An aspartate on a helix of acyl carrier protein, the target here, sits in a short acidic stretch beside a hydrophobic patch. The binder is a nanobody whose loops CDR1, CDR2 and CDR3 reach across both surfaces.

Target sequence: MNDSNLLAEITSIVRQAGRIPNQLVVTAESRMVEDLNIDSLDLVNVVLKVQDHFDVVIDDEDMPNLRRVSDLAAFVAERRGSAAA

Starting nanobody: QVQLQESGGGLVQPGGSLRLSCAASGLPITKFNVGWFRQAPGKEREFVAMIRGLSGRTDYADSVKGRFTISRDNGKNTVYLQMDSLKPEDTAVYYCAAVLALHFKDPDESSFDSWGQGTQVTVSS

A model of the two together, with the target as the first chain:
Amino acid sequence: MNDSNLLAEITSIVRQAGRIPNQLVVTAESRMVEDLNIDSLDLVNVVLKVQDHFDVVIDDEDMPNLRRVSDLAAFVAERRGSAAA
Amino acid sequence: QVQLQESGGGLVQPGGSLRLSCAASGLPITKFNVGWFRQAPGKEREFVAMIRGLSGRTDYADSVKGRFTISRDNGKNTVYLQMDSLKPEDTAVYYCAAVLALHFKDPDESSFDSWGQGTQVTVSS
Repeated sequence: MNDSNLLAEITSIVRQAGRIPNQLVVTAESRMVEDLNIDSLDLVNVVLKVQDHFDVVIDDEDMPNLRRVSDLAAFVAERRGSAAA
Repeated sequence: QVQLQESGGGLVQPGGSLRLSCAASGLPITKFNVGWFRQAPGKEREFVAMIRGLSGRTDYADSVKGRFTISRDNGKNTVYLQMDSLKPEDTAVYYCAAVLALHFKDPDESSFDSWGQGTQVTVSS
């Protein structure tokens, strides 16, 4: 429902904007740079797409904590959930 | 790499205002952290202001806070530096600089790898 749908959406964005080959498996634990070989320009595109799709802001200072696909999903979940709390 | 061209420099009286433009070509400016630097004769190039490509967050040198405003127009692929309350010590060549977003570093000249040719600002010396 909530987190699993979000993770699936994030994974889809990472695959498409990161230009991930079809044969490469992407999991929640995949490291975007080290495991998926996303280069710097593609990583910017991934982040831009995530920002646009979920209406969230990601700053350069956030990036050291956003190594894995699951980190991106958790970041988005926190920003969408924290607006009311 | 992105190519940068500054414009809008000139001669202005103390207390006056001037707006510099940094037009980018080759790549969208939103993919870059873009900054302004300046260099007075005989001095080292110093940081003035920066706007982050992803967040739009801005940073300023202490010497210009409250007087200068950095902004951007993504549709024109251009970054602006609005300079108000100008002083003779603001006289310098102003440079626009860029680095790919997500490569955050301290806002010094070594952090940027794309540079314009510069535009002269002279405050009635």

The structures, and the effect of every change, are inferred from a prediction model rather than measured. Numbering is sequential along each chain, with no antibody scheme. On the target, the aspartate is Asp60, between Asp59 and Glu61, and the patch includes Leu41, Val44, Val47 and Leu48. Each candidate is made from, and compared with, the best design so far, called the parent. Changed residues are always the binder's, and their contact partners the target's.

What happens with Ala101 to Glu and Phe104 to Leu? Both CDR3 residues graze the target's Asp60, and Ala101 also brushes Val44. The candidate ranks far lower and cannot be placed reliably. Repulsion between Glu101 and Asp60 may contribute, though neither change is isolated.

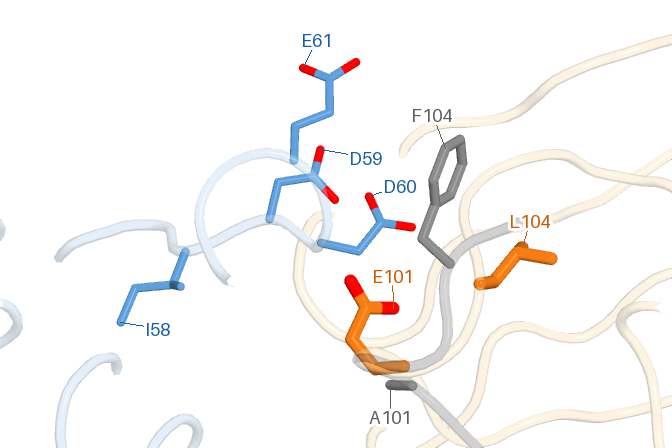
Ala101 to Glu and Phe104 to Leu, old side chains gray and new orange, with target Ile58 through Glu61 in blue. Here and below, any dashes link polar atoms that lie close in one sampled model; the text counts only contacts that most of the models share.

How does Ser55 to Trp fare? This CDR2 serine rests against the target's Asp59 and hydrogen-bonds to it. The change is predicted to be very harmful, leaving no dependable pose. Tryptophan lacks the hydroxyl and may be too bulky.

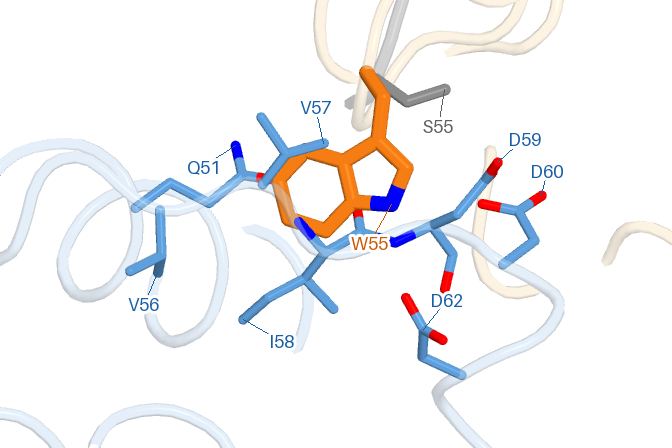
Ser55 to Trp, overlaid on the parent's pose, near target Gln51, Val57 and Asp59.

What about Asn33 to Tyr, Arg57 to Lys and Ala101 to Trp? Asn33 in CDR1 hydrogen-bonds to Asp60, Arg57 in CDR2 forms salt bridges with Asp59 and Glu61, and Ala101 skims Val44 and Asp60. By the model, binding is much less likely. The pose is uncertain, and the added rings may crowd Asp60.

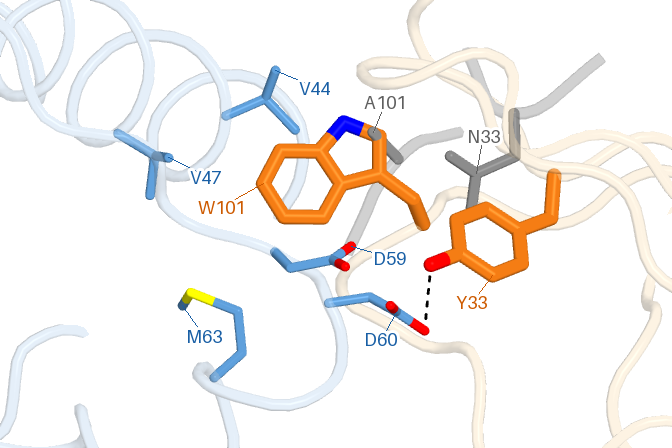
Ala101 to Trp and Asn33 to Tyr, with target Val44, Asp60 and Met63.

What follows from Asn33 to Glu with His103 to Thr? Asn33 hydrogen-bonds to the target's Asp60, and His103 in CDR3 to Ser40. This pair ranks far lower, without a settled pose. An acid facing Asp60 is one plausible cause.

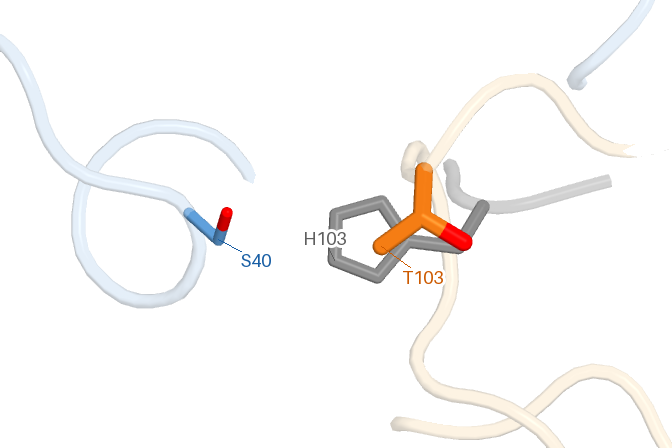
His103 to Thr, beside target Ser40.

Where do Asn33 to His and Ser55 to Tyr lead? The original residues hydrogen-bond to Asp60 and Asp59, respectively. The candidate falls far below the parent, and its placement is unclear. Rings may fit poorly where small polar groups meet these aspartates.

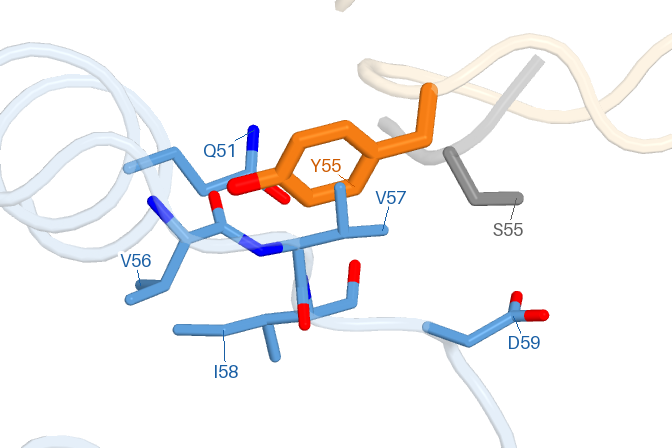
Ser55 to Tyr, overlaid on the parent's pose, near target Gln51, Val57 and Asp59.

How do Asn33 to Lys, Ser55 to Asp and Leu102 to Asn combine? The first two bond to the aspartates, while Leu102 in CDR3 lies against Leu43, Val44 and Met63 and has a backbone hydrogen bond with Asp60. The trio is predicted to be very harmful. No reliable structure emerges to apportion blame, though Asp55 could repel the target's Asp59.

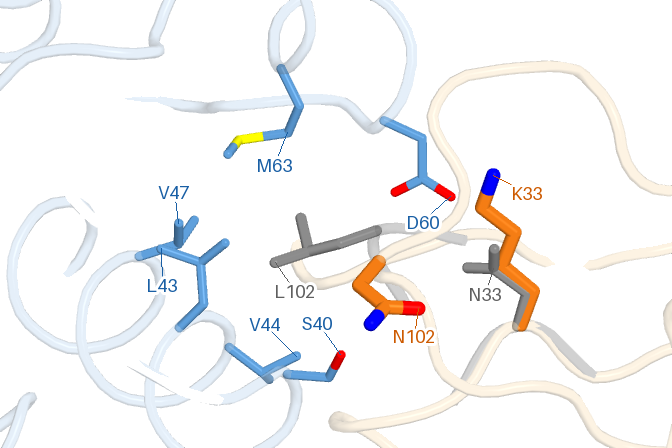
Leu102 to Asn and Asn33 to Lys, overlaid on the parent's pose, with target Leu43, Val44, Asp60 and Met63.

What does Leu102 to Arg do alone? The leucine nestles among the target's Leu43, Val44 and Met63. The model finds this candidate far less likely to bind and cannot position it. A long, charged side chain probably suits that hydrophobic spot poorly.

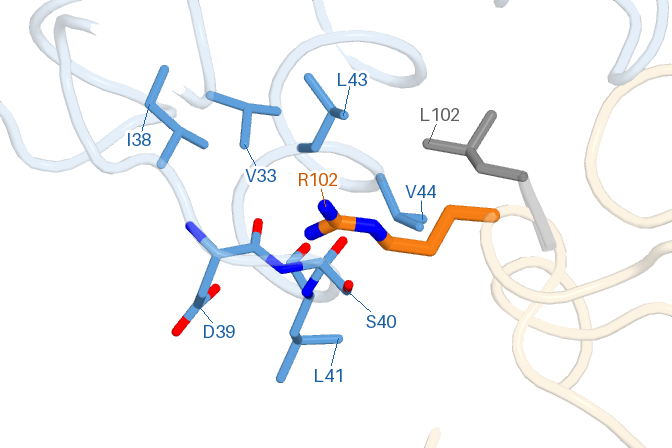
Leu102 to Arg, overlaid on the parent's pose, near target Asp39, Ser40, Leu43 and Val44.

And Leu102 to Thr? The same contacts with Leu43, Val44 and Met63 are involved. The candidate ranks lower, though less drastically than with arginine, and its pose is also unresolved. A polar group branching close to the backbone may be awkward here.

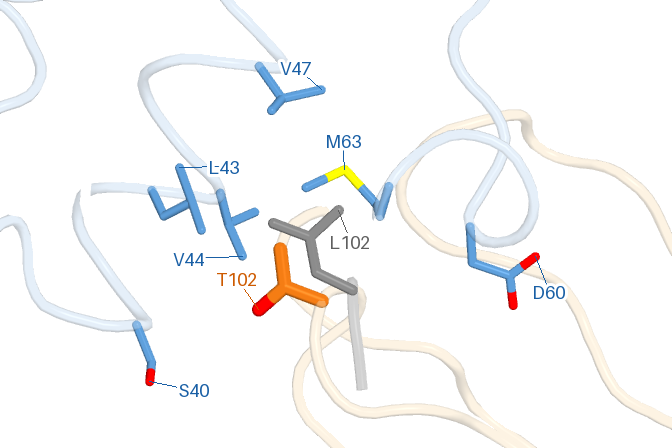
Leu102 to Thr, with target Leu43, Val44, Asp60 and Met63.

What comes of Asn33 to Leu with Leu54 to Lys? Asn33 bonds to Asp60, and Leu54 in CDR2 leans on Val47 and Leu48. Predicted harm is large, with no trustworthy pose. Either mismatch could matter: a hydrocarbon facing an acid, or a charge facing the patch.

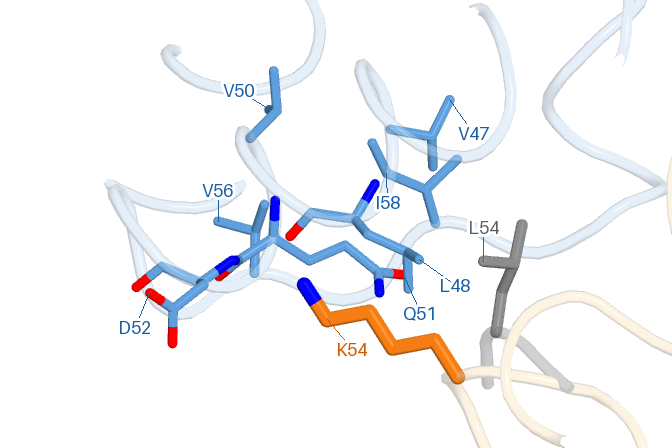
Leu54 to Lys, overlaid on the parent's pose, near target Val47, Leu48 and Gln51.

How does the model treat Ser55 to Pro? The serine's hydrogen-bond partner is the target's Asp59. The candidate ranks far lower, its position undetermined. Proline is compact, so bulk seems an incomplete explanation at this site; the lost bond or an altered loop may matter.

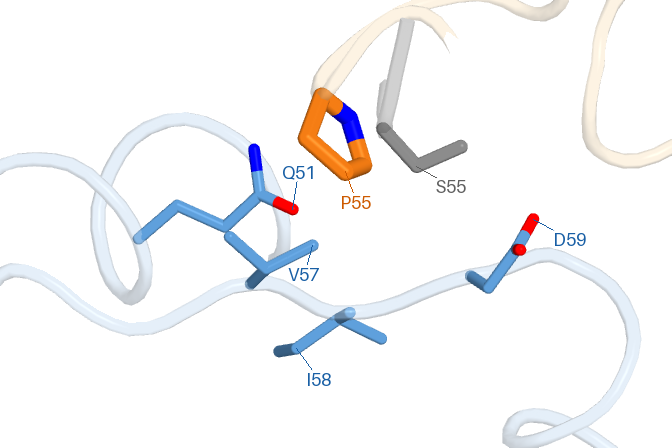
Ser55 to Pro, overlaid on the parent's pose, with target Gln51, Ile58 and Asp59.

What is the effect of Phe104 to His? The phenylalanine only just reaches the target's Asp60. The change is predicted to be harmful. Histidine actually sits more fully against Asp60 and Glu61, so the contacts do not explain the result.

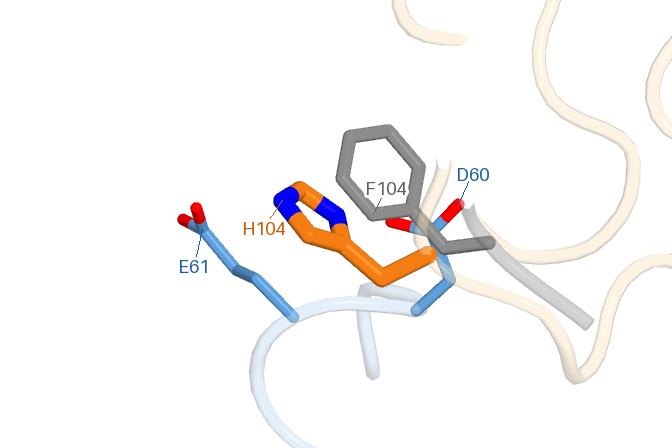
Phe104 to His, beside target Asp60 and Glu61.

What happens with Lys31 to Tyr? This CDR1 lysine lies along Val44 and Leu48 and hydrogen-bonds to Asn45. The candidate ranks higher and replaces the starting design as parent. Tyr31 covers Leu41, Val44, Asn45 and Leu48, while the binder's Leu27 gains contact with Leu41, and its Leu102 with Ser40. An aromatic ring likely suits this largely hydrophobic helix face better than a charged chain.

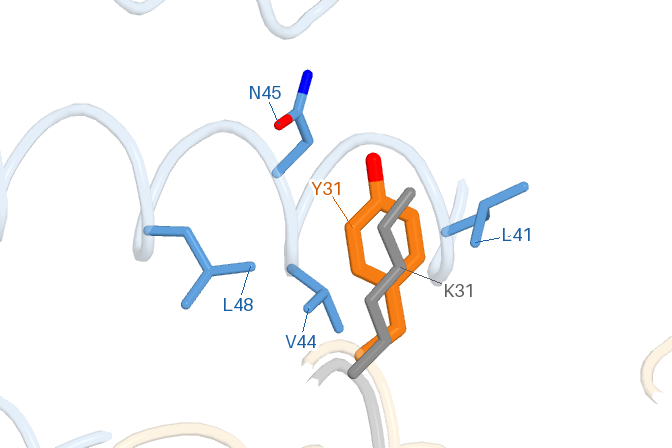
Lys31 to Tyr, with target Leu41, Val44, Asn45 and Leu48.

How do His103 to Leu and Pro107 to Tyr fare? In this parent's CDR3, His103 merely brushes Ser40, and Pro107 has no lasting target contact. The pair is predicted to be helpful, and both changes carry forward. Leu103 still only brushes Ser40, Tyr107 has no steady partner, and the binder's Leu102 loses its Ser40 contact, so the gain is unexplained.

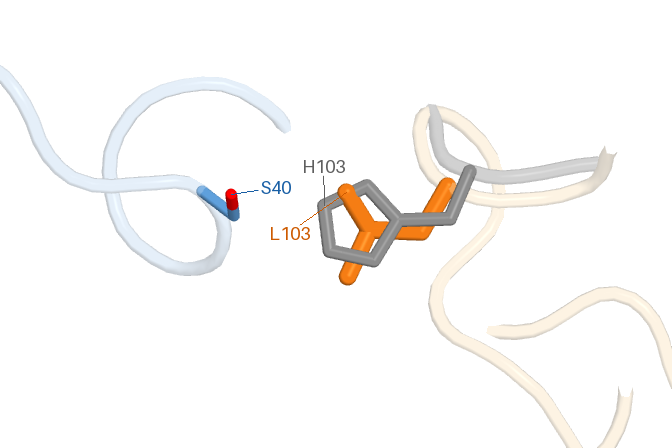
His103 to Leu, beside target Ser40.

What about Tyr31 to Lys with Leu103 to Phe? Tyr31 spans Leu41, Val44, Asn45 and Leu48 and hydrogen-bonds to Asn45; Leu103 grazes Ser40. Binding becomes less likely, by the model, and the parent stays. Phe103 settles against Ser40 and CDR3 gains backbone hydrogen bonds to Asp60, but Lys31 no longer covers Leu48. Losing the ring probably contributes, in line with the earlier single change there.

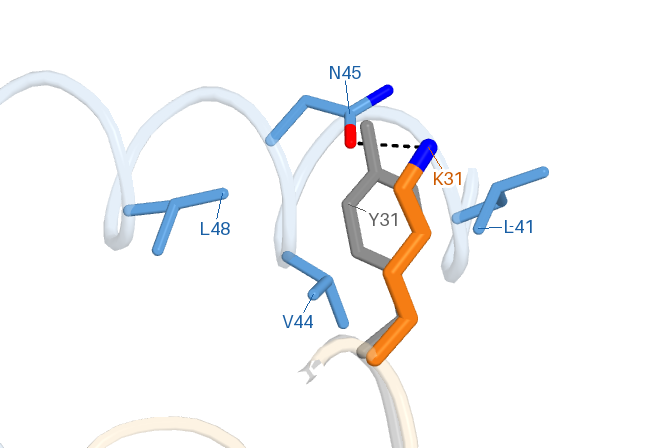
Tyr31 to Lys, with target Leu41, Val44, Asn45 and Leu48.

Where do Arg57 to Tyr and Leu102 to Ala lead? Arg57 pairs with Asp59 and Glu61, and Leu102 touches Leu43, Val44 and Met63. The candidate ranks lower. Tyr57 rests on Asp59 without a salt bridge, Ala102 hardly reaches the leucine's partners, and the binder's Arg52 loses its bridge to Glu61. Lost charge pairing may be responsible, but the two changes cannot be separated.

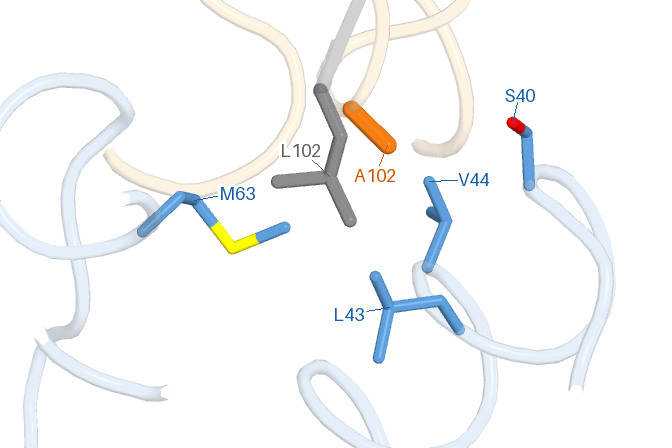
Leu102 to Ala, with target Ser40, Leu43, Val44 and Met63.

What follows from Thr30 to Asn, Leu102 to Gly and Asp106 to Asn? Thr30 in CDR1 touches Leu48, Leu102 meets Leu43, Val44 and Met63, and Asp106 in CDR3 has no steady partner. The candidate ranks higher and becomes the parent. Gly102 trades packing for a backbone hydrogen bond to Asp60, Asn30 only skims Leu48, and Asn106 still lacks a steady contact. The binder's Arg52 and Leu54 close in on Asp59, and Leu54 on Ile58, although Arg52 loses a bridge to Asp60 and the binder's Leu100 leaves Leu41. Glycine's flexibility may help CDR3 fit around Asp60, and removing Asp106's charge may suit an acidic target, but no single change can take the credit.

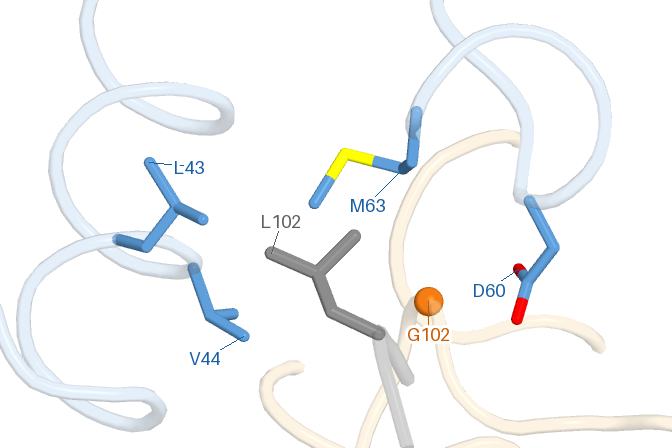
Leu102 to Gly, with target Leu43, Val44, Asp60 and Met63.

What does Asn33 to Arg do? The asparagine still hydrogen-bonds to the target's Asp60. The change is predicted to be very harmful. Arg33 presses against Asp60 and forms a salt bridge, yet the binder's Arg52 loses its bridge and packing with Asp59, and Leu54 loses contact there too. The longer side chain may push CDR2 out of place.

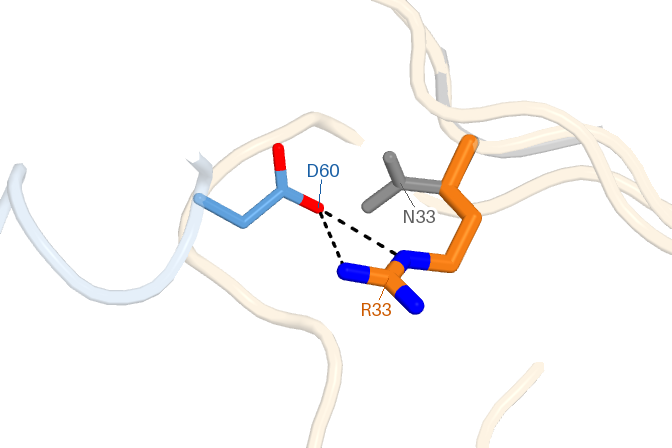
Asn33 to Arg, beside target Asp60.

How does Leu103 to Gln compare? The leucine now makes a backbone hydrogen bond to the target's Asp60. The change is predicted to be harmless, ranking about level, and the parent is kept. Gln103 makes the same bond, which presumably either side chain can support.

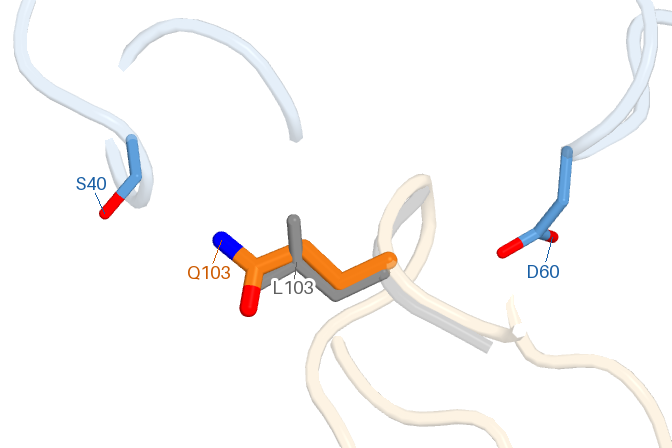
Leu103 to Gln, with target Ser40 and Asp60.

The best design overall ranks far higher than the start and has a confidently predicted interface. It carries Thr30 to Asn, Lys31 to Tyr, Leu102 to Gly, His103 to Leu, Asp106 to Asn and Pro107 to Tyr.

Final nanobody: QVQLQESGGGLVQPGGSLRLSCAASGLPINYFNVGWFRQAPGKEREFVAMIRGLSGRTDYADSVKGRFTISRDNGKNTVYLQMDSLKPEDTAVYYCAAVLAGLFKNYDESSFDSWGQGTQVTVSS

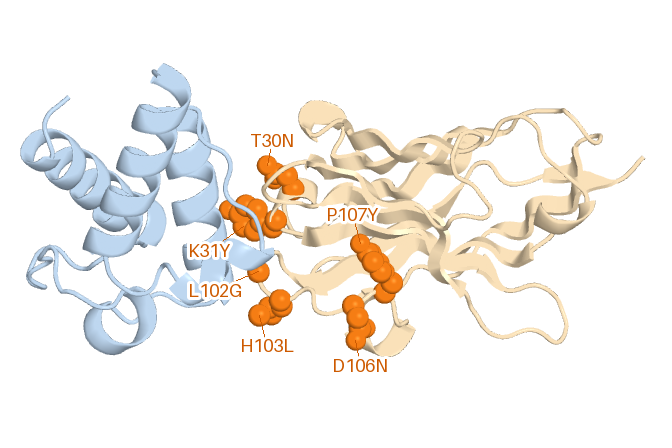
The whole final complex, target pale blue and binder pale orange, with side chains that differ from the start as orange spheres.

What does this target want from a binder? Over its patch from Leu41 to Leu48, the predictions favor hydrophobic cover: an aromatic Tyr31 on the binder, accompanied by Leu27, Leu54, Leu100 and Ala101. At the acidic stretch, they favor small hydrogen-bonding side chains, Asn33 for the target's Asp60 and Ser55 for its Asp59. The binder's Arg52 and Arg57 add salt bridges to Asp59, and Arg52 to Glu61 as well.

CDR3 holds Asp60 through backbone bonds at positions 102 to 104. Glycine serves at 102 alongside its companion changes, leucine or glutamine at 103, and phenylalanine is preferred to histidine at 104. The predictions argue against arginine or threonine at 102, tryptophan or proline at 55, and arginine at 33 despite its salt bridge. Every candidate that replaces Asn33 or Ser55 ranks far lower, though most carry other changes too.